# Nanobody variants against a Dps family protein

The target was a Dps family protein from unclassified Fulvivirgaceae.

Target sequence: MSNVNMIGIEIQEAERIAEELNGLLSDLQIFYQNLRGFHWNIQGQGFFDLHQKFEELYNEAAVNIDDVAERILALDAVPFHSFENYLSNSGIQSTTNVHDAETAVMTVVNNLQKLIIKEKEVLSLANEADDEGSATLVSDMIKVHEKTSWMFRAWLK

Starting nanobody, numbered sequentially rather than by an antibody scheme: QVQLVESGGGLVQAGGSLRLSCAASGFTGSINYMGWYRQAPGKEREFVAAINWEDGDTYYADSVKGRFTISRDNAKNTVYLQMNSLKPEDTAVYYCAVLAPTPSNRNTLELYWGQGTQVTVSS

The two are predicted to dock like this:
Amino acid sequence: MSNVNMIGIEIQEAERIAEELNGLLSDLQIFYQNLRGFHWNIQGQGFFDLHQKFEELYNEAAVNIDDVAERILALDAVPFHSFENYLSNSGIQSTTNVHDAETAVMTVVNNLQKLIIKEKEVLSLANEADDEGSATLVSDMIKVHEKTSWMFRAWLK
Amino acid sequence: QVQLVESGGGLVQAGGSLRLSCAASGFTGSINYMGWYRQAPGKEREFVAAINWEDGDTYYADSVKGRFTISRDNAKNTVYLQMNSLKPEDTAVYYCAVLAPTPSNRNTLELYWGQGTQVTVSS
Repeated sequence: MSNVNMIGIEIQEAERIAEELNGLLSDLQIFYQNLRGFHWNIQGQGFFDLHQKFEELYNEAAVNIDDVAERILALDAVPFHSFENYLSNSGIQSTTNVHDAETAVMTVVNNLQKLIIKEKEVLSLANEADDEGSATLVSDMIKVHEKTSWMFRAWLK
Repeated sequence: QVQLVESGGGLVQAGGSLRLSCAASGFTGSINYMGWYRQAPGKEREFVAAINWEDGDTYYADSVKGRFTISRDNAKNTVYLQMNSLKPEDTAVYYCAVLAPTPSNRNTLELYWGQGTQVTVSS
């Protein structure tokens, strides 16, 4: 029987996982651009610390974007690669005209919550399909994002 | 049309209390946060308090912690700021702020501002 792909994952399960990864990819792209906007537009007290922290986060998001896109390719699917697709498929909303630290940080915490939920959805599906490669990728991301969420929530206290 | 209608400002003696309210309407999607900023004469606008609309988590500036309480009425899209133990330093124009989707693009959050309500605390 040949209903598995070249990396041994059942074809319909691989397609389902790739679809969910494209949702995560879209979320990461919008999160990435939100962080760049905050990095550019942040004003006021704490400027240097947050300016740097937002940059660190979007550089991390860029690595995650590439890893997720390449995992979709490894599953024999096509990663979304247009801004229109990202905007249409993300549960994370673009944010504009935010200059104050508290709104920016509250928004980052909200975006991380949505990312973690989507990552856990992918993890569940990958585990059901014995897709260790996808499961490991999102497990690593979950760990990092949960830590980042805690740190930003601590900043708001 | 996005509208923010503030009320409850006024003149009060030091140690007194006021309750501000802000009703939001005309948004095409879920409100993300609602809150309050203030601007004293000759100073920049500063954060006072905010509430996450979905889960009710609250955030306060250090200068108002323990004295001010933010709360919400989800059914009315209304936020309240209970201001107790008021000080002359609290004198400012208080602005309602809402982080919410734009009417023209539900994929974009923007920070919207009310017209402000004057709070004056006399010594």

All structures and effects below came from computational prediction, and none was measured.

## Aspartate in place of Leu99, serine in place of Leu111

The first variant put aspartate in place of Leu99 and serine in place of Leu111, both in CDR3, and weaker binding was computed. Leu99 had grazed the target's Thr95, Val98, Thr103 and Thr107, and Leu111 its Thr96, Asn97, Asp100 and Thr103. The variant could not be placed reliably. A charge near the target's Asp100 may have been unwelcome, but the starting design remained the template.

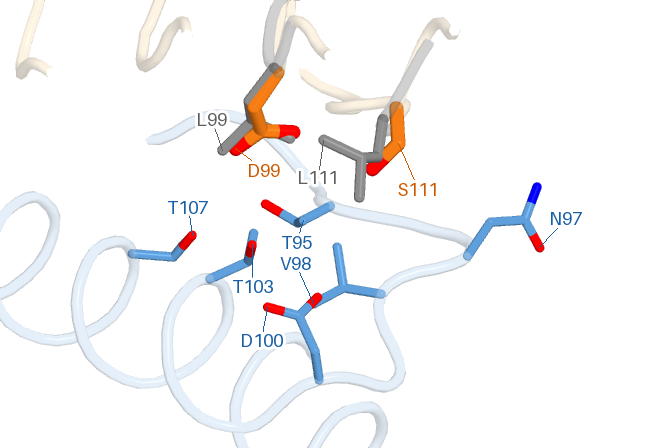
Asp99 and Ser111 laid onto the earlier pose near the target's Thr95, Asp100 and Thr103, with old side chains gray, new ones orange and target residues blue. Each close-up shows one of several predicted models, with close polar atoms joined by dashes; the text follows the consensus of the predictions, so the two can differ.

## Valine in place of Tyr59

Valine in place of Tyr59, in CDR2, appeared detrimental to predicted binding. The tyrosine had rested against the target's Met106 and Leu156. No dependable pose emerged, but valine was plausibly too short to cover that hydrophobic pair.

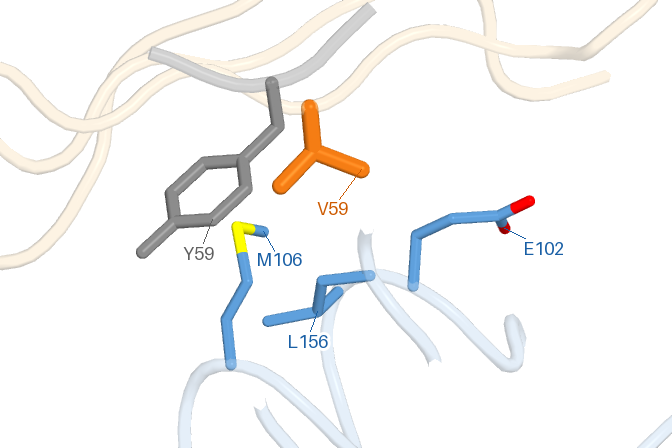
Valine in place of Tyr59, with the target's Glu102, Met106 and Leu156.

## Leucine in place of Tyr33, methionine in place of Leu99

With leucine in place of Tyr33 and methionine in place of Leu99, the complex was predicted to hold less tightly than the template. Tyr33, in CDR1, had packed against the target's Met106 and hydrogen-bonded to its backbone, whereas Leu99 was marginal. The pose was uncertain, and neither substitution could be singled out.

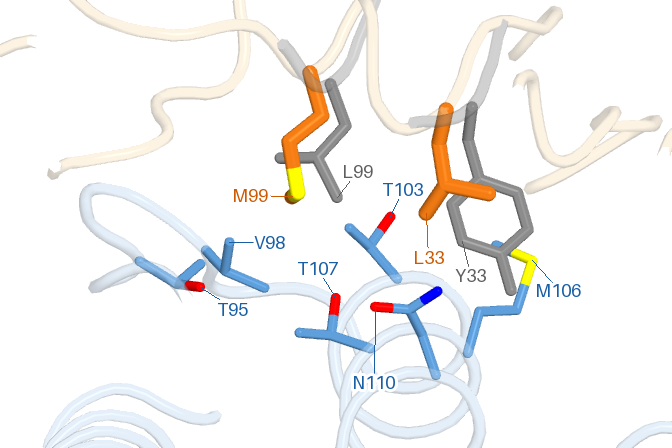
Leu33 and Met99, with target residues including Thr95, Thr103 and Met106.

## Phenylalanine in place of Tyr33

According to the model, phenylalanine in place of Tyr33 likely enhanced binding. The hydrogen bond went with the hydroxyl, but the ring stayed on the target's Met106 and now also met its Asn110. This suggested that the site preferred nonpolar packing to a hydroxyl, which is costly to strip of water. The variant became the template.

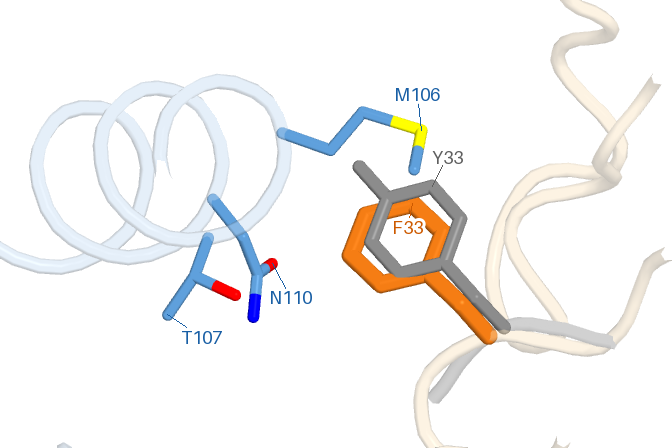
Phenylalanine in place of Tyr33, with the target's Met106, Thr107 and Asn110.

## Asparagine in place of Thr108

For asparagine in place of Thr108, in CDR3, predicted binding moved in neither direction. Threonine had lain against Ser94 and Thr96 of a target strand. Asparagine left Ser94 but both touched and hydrogen-bonded to Thr96, apparently an even trade, and it was not kept.

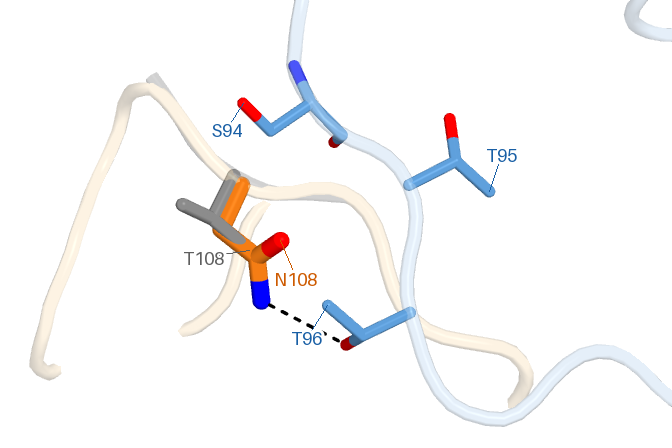
Asparagine in place of Thr108, with the target's Ser94, Thr95 and Thr96.

## Proline in place of Leu99, glutamine in place of Asn107

Proline in place of Leu99 with glutamine in place of Asn107 gave much weaker computed binding. The nanobody's Asn107 had paired backbone to backbone with the target's Ser94, while Leu99 made only glancing contact. No credible pose was found. Proline, which constrains the backbone, might have distorted the base of CDR3, though glutamine could not be cleared.

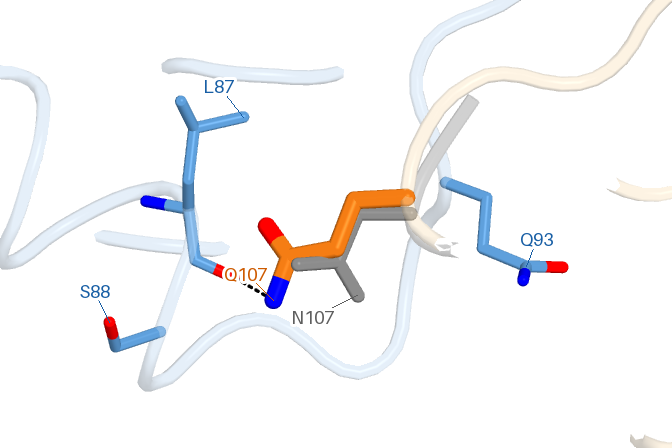
Glutamine in place of Asn107, with the target's Leu87, Ser88 and Gln93.

## Lysine in place of Arg106, phenylalanine in place of Leu111

Lysine in place of Arg106 and phenylalanine in place of Leu111 together looked harmful to predicted binding. The nanobody's Arg106 had made a backbone hydrogen bond to the target's Gln93, and Leu111 had brushed the surface around its Asp100. Lysine preserved the charge and phenylalanine added bulk, but without a settled pose the contacts offered no explanation.

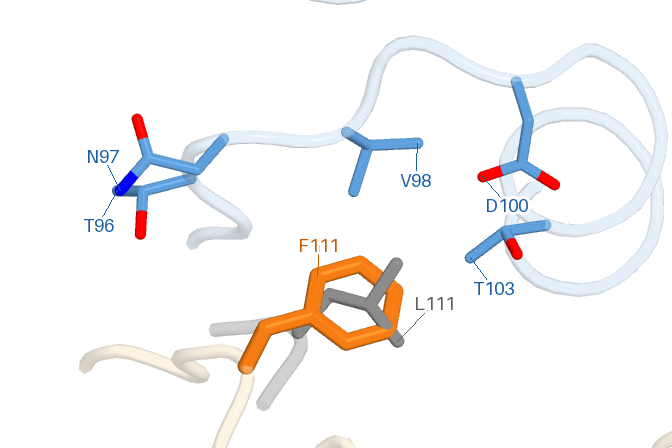
Phenylalanine in place of Leu111, with the target's Thr96, Asn97, Asp100 and Thr103.

## Valine in place of Ala50, serine in place of Leu111

With valine in place of Ala50 and serine in place of Leu111, the modelled complex held about as tightly as the template. Valine, in CDR2, sat on the target's Met106 as alanine had. Serine only skimmed the target's Thr96, Asn97 and Val98, and the nanobody's Glu110 picked up packing on Asn97. Neither substitution was kept, though serine's tolerance here cast suspicion on Asp99 in the first variant.

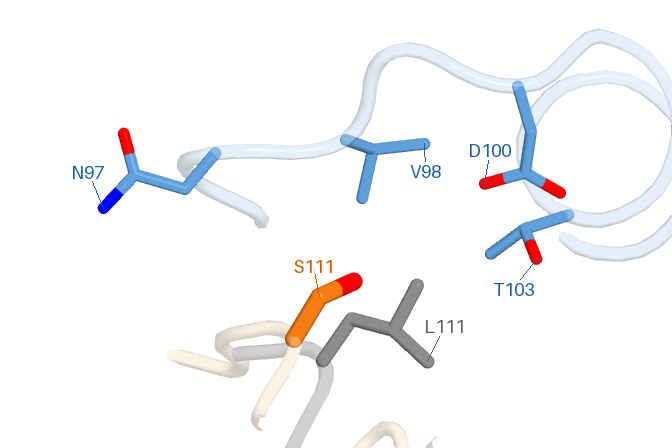
Serine in place of Leu111, with the target's Asn97, Val98, Asp100 and Thr103.

## Tryptophan in place of Tyr59, asparagine in place of Thr108

The model suggested that tryptophan in place of Tyr59, with asparagine in place of Thr108, likely had no effect on binding. Tryptophan covered the target's Met106 and Leu156 just as tyrosine had, and asparagine repeated its hydrogen bond to the target's Thr96. Set beside valine, this implied that either large aromatic could serve at position 59. The template stood.

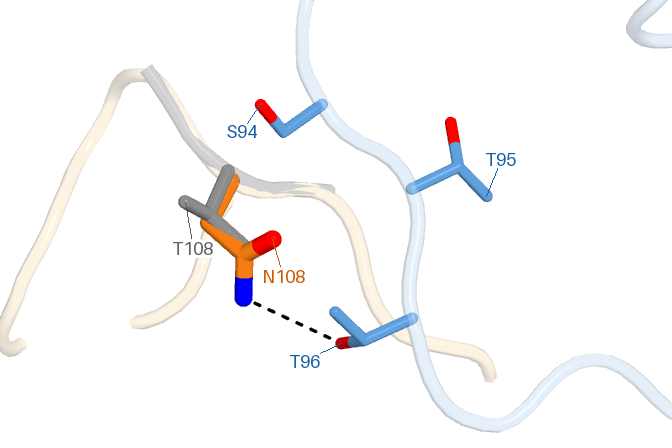
Asparagine in place of Thr108, beside the target's Ser94, Thr95 and Thr96.

## Serine in place of Asp55, aspartate in place of Asn107

Serine in place of Asp55 and aspartate in place of Asn107 left predicted binding about level. Asp55, in CDR2, had scarcely reached the target's Gln113, and serine found no lasting partner. Aspartate retained the pairing with the target's Ser94, presumably because that bond needed only main-chain atoms. The nanobody's Leu99 settled on the target's Thr95, but the template was unchanged.

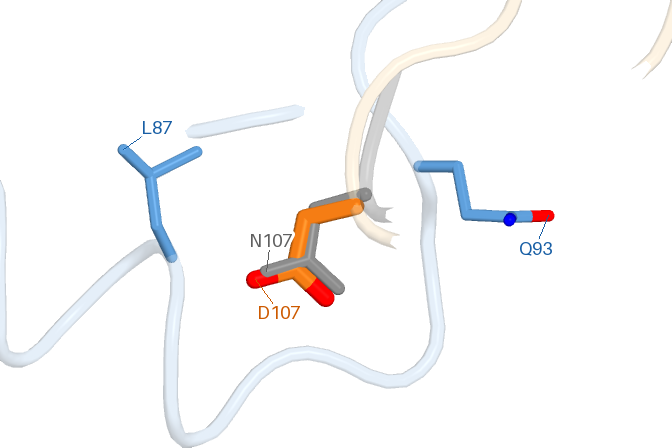
Aspartate in place of Asn107, with the target's Leu87 and Gln93.

## Isoleucine in place of Phe33, glutamate in place of Arg106

For isoleucine in place of Phe33 with glutamate in place of Arg106, much tighter binding was computed. Isoleucine stayed on the target's Met106 but gave up its Asn110, which now received a hydrogen bond from the nanobody's Asn32 and packing from its Glu54. The nanobody's Glu110 also packed on the target's Asn97.

Glutamate kept the backbone hydrogen bond to the target's Gln93, so the contacts revealed no role for the charge reversal. The smaller residue at 33 may have let its neighbors approach, but the credit could not be divided. Both substitutions entered the template.

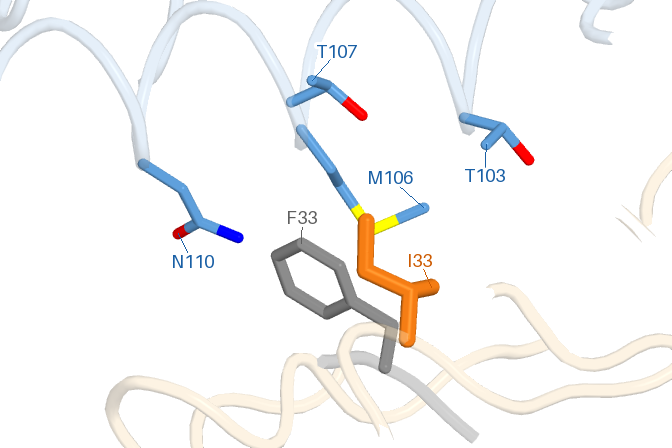
Isoleucine in place of Phe33, with the target's Thr103, Met106, Thr107 and Asn110.

## Tyrosine in place of Ile33, isoleucine in place of Leu111

Tyrosine in place of Ile33 with isoleucine in place of Leu111 appeared severely detrimental to predicted binding. In this template Ile33 lay on the target's Met106, and Leu111 was well engaged, with backbone hydrogen bonds to the target's Thr96 and Asn97 and packing on its Thr103. The variant had no trustworthy pose. Tyrosine had already trailed phenylalanine, and isoleucine's branching near the backbone may have added strain.

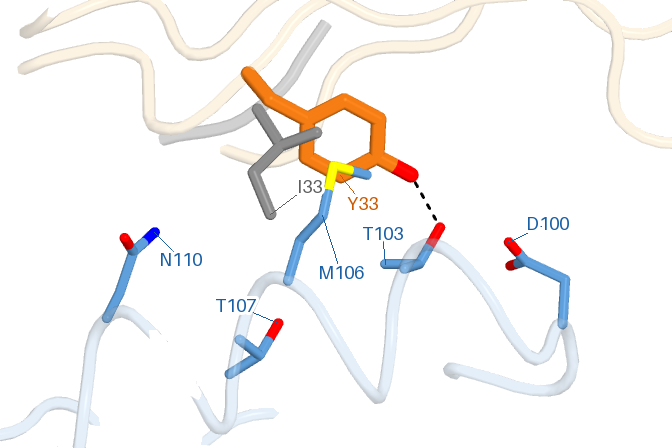
Tyrosine in place of Ile33, with target residues including Thr103, Met106 and Asn110.

## Tyrosine in place of Leu109, asparagine in place of Leu111

With tyrosine in place of Leu109 and asparagine in place of Leu111, the complex was expected to bind less tightly than the template. Both kept their backbone hydrogen bonds. Tyrosine still touched the target's Gln93 but not its Thr95, and asparagine exchanged the target's Thr103 for packing on Val98 and a hydrogen bond to Asp100.

The nanobody's Ile33 and Leu99 moved onto Thr103, and Leu99 onto Thr95 too, while its Glu106 lost the bond to Gln93. The new contacts apparently did not repay the loss of the leucines.

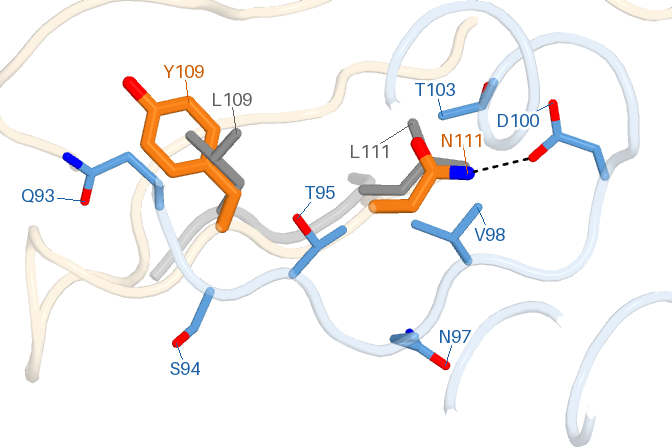
Tyr109 and Asn111, with target residues including Gln93, Thr95, Asp100 and Thr103.

## Serine in place of Thr102, isoleucine in place of Thr108

By the model's account, serine in place of Thr102 with isoleucine in place of Thr108 likely diminished binding sharply. Neither residue at CDR3 position 102 made steady contact. Thr108 had packed on the target's Thr96, whereas isoleucine merely grazed it and Ser94. The nanobody's Glu54 and Glu110 also lost their packing on the target's Asn110 and Asn97, respectively. Position 108 may have preferred a polar residue, although serine could have altered the loop's shape.

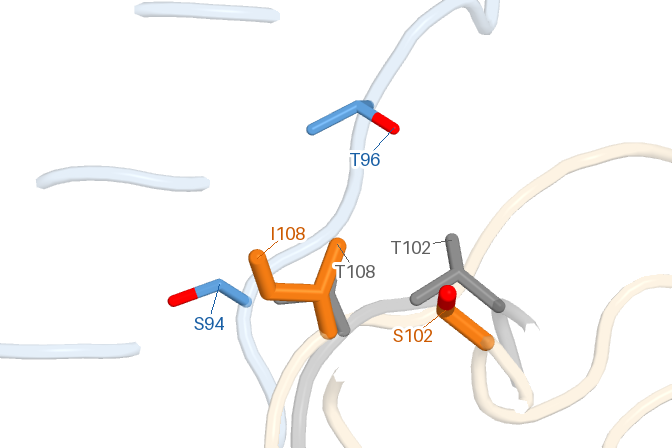
Ser102 and Ile108, with the target's Ser94 and Thr96.

## Phenylalanine in place of Ile33, arginine in place of Glu110

Phenylalanine in place of Ile33 with arginine in place of Glu110 sent predicted binding downward. Arginine packed on the target's Asn97 as glutamate had, and the nanobody's Leu111 joined it, while its Leu109 left the target's Thr95. Phenylalanine kept the target's Met106 and regained its Asn110, which lost contact with the nanobody's Asn32 and Glu54. That fitted the idea of a ring crowding out its neighbors, though arginine's share remained unknown.

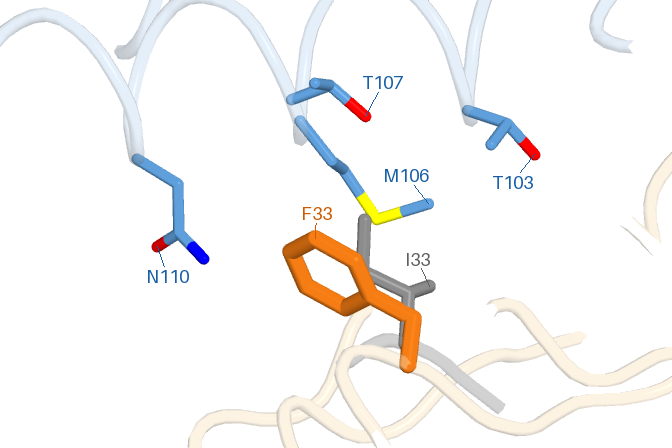
Phenylalanine in place of Ile33, with the target's Thr103, Met106, Thr107 and Asn110.

## Serine in place of Asn32, methionine in place of Leu111

Serine in place of Asn32 with methionine in place of Leu111 gave tighter computed binding. Serine, in CDR1, hardly reached the target's Asn110, to which asparagine had hydrogen-bonded. Methionine kept the backbone pairing with the target's Thr96 and the packing on Thr103, but not the bond to Asn97.

The nanobody's Leu99 came to rest on the target's Thr95 and Thr103 as its Leu109 left Thr95. Flexible methionine may have eased this repacking, but the contacts did not clearly explain the gain. Both substitutions were kept.

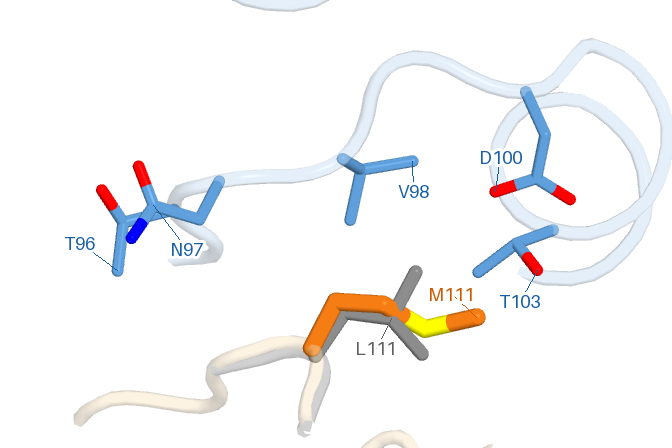
Methionine in place of Leu111, with the target's Thr96, Asn97, Asp100 and Thr103.

## What the predictions favored against this target

That last variant was the best overall, with a confidently modelled interface and much stronger predicted binding than the start. It carried Ser32, Ile33, Glu106 and Met111.

Final sequence: QVQLVESGGGLVQAGGSLRLSCAASGFTGSISIMGWYRQAPGKEREFVAAINWEDGDTYYADSVKGRFTISRDNAKNTVYLQMNSLKPEDTAVYYCAVLAPTPSNENTLEMYWGQGTQVTVSS

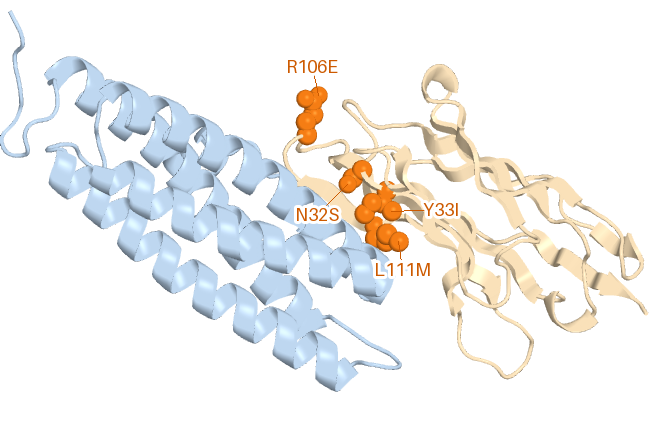
The whole final complex, with the target pale blue, the nanobody pale orange and side chains that differ from the start as orange spheres.

The predictions favored nonpolar cover for the target's helical Met106: isoleucine at nanobody position 33, a small residue at 50, and a large aromatic at 59 that also reached the target's Leu156. Polar partners lay alongside, with the nanobody's Asn52 and Glu54 hydrogen-bonding to the target's Asn110 and Glu54 forming a salt bridge with its Lys114. In the framework, never varied, Tyr37 bonded to the target's Asp100 and Thr103, and Phe47 lay on its Glu102.

They also favored backbone pairing of CDR3 positions 107, 109 and 111 with the target's Ser94 and Thr96. The preferred nanobody side chains were leucine at 99 and 109, methionine at 111, a small polar residue at 108, and glutamate at 106 and 110, near the target's Gln93 and Asn97 respectively.

The clearest things to avoid were valine at nanobody position 59 and tyrosine at 33. Replacing Leu99, isoleucine at 108, and phenylalanine, isoleucine or asparagine at 111 also accompanied weaker predicted binding, though only ever alongside another substitution.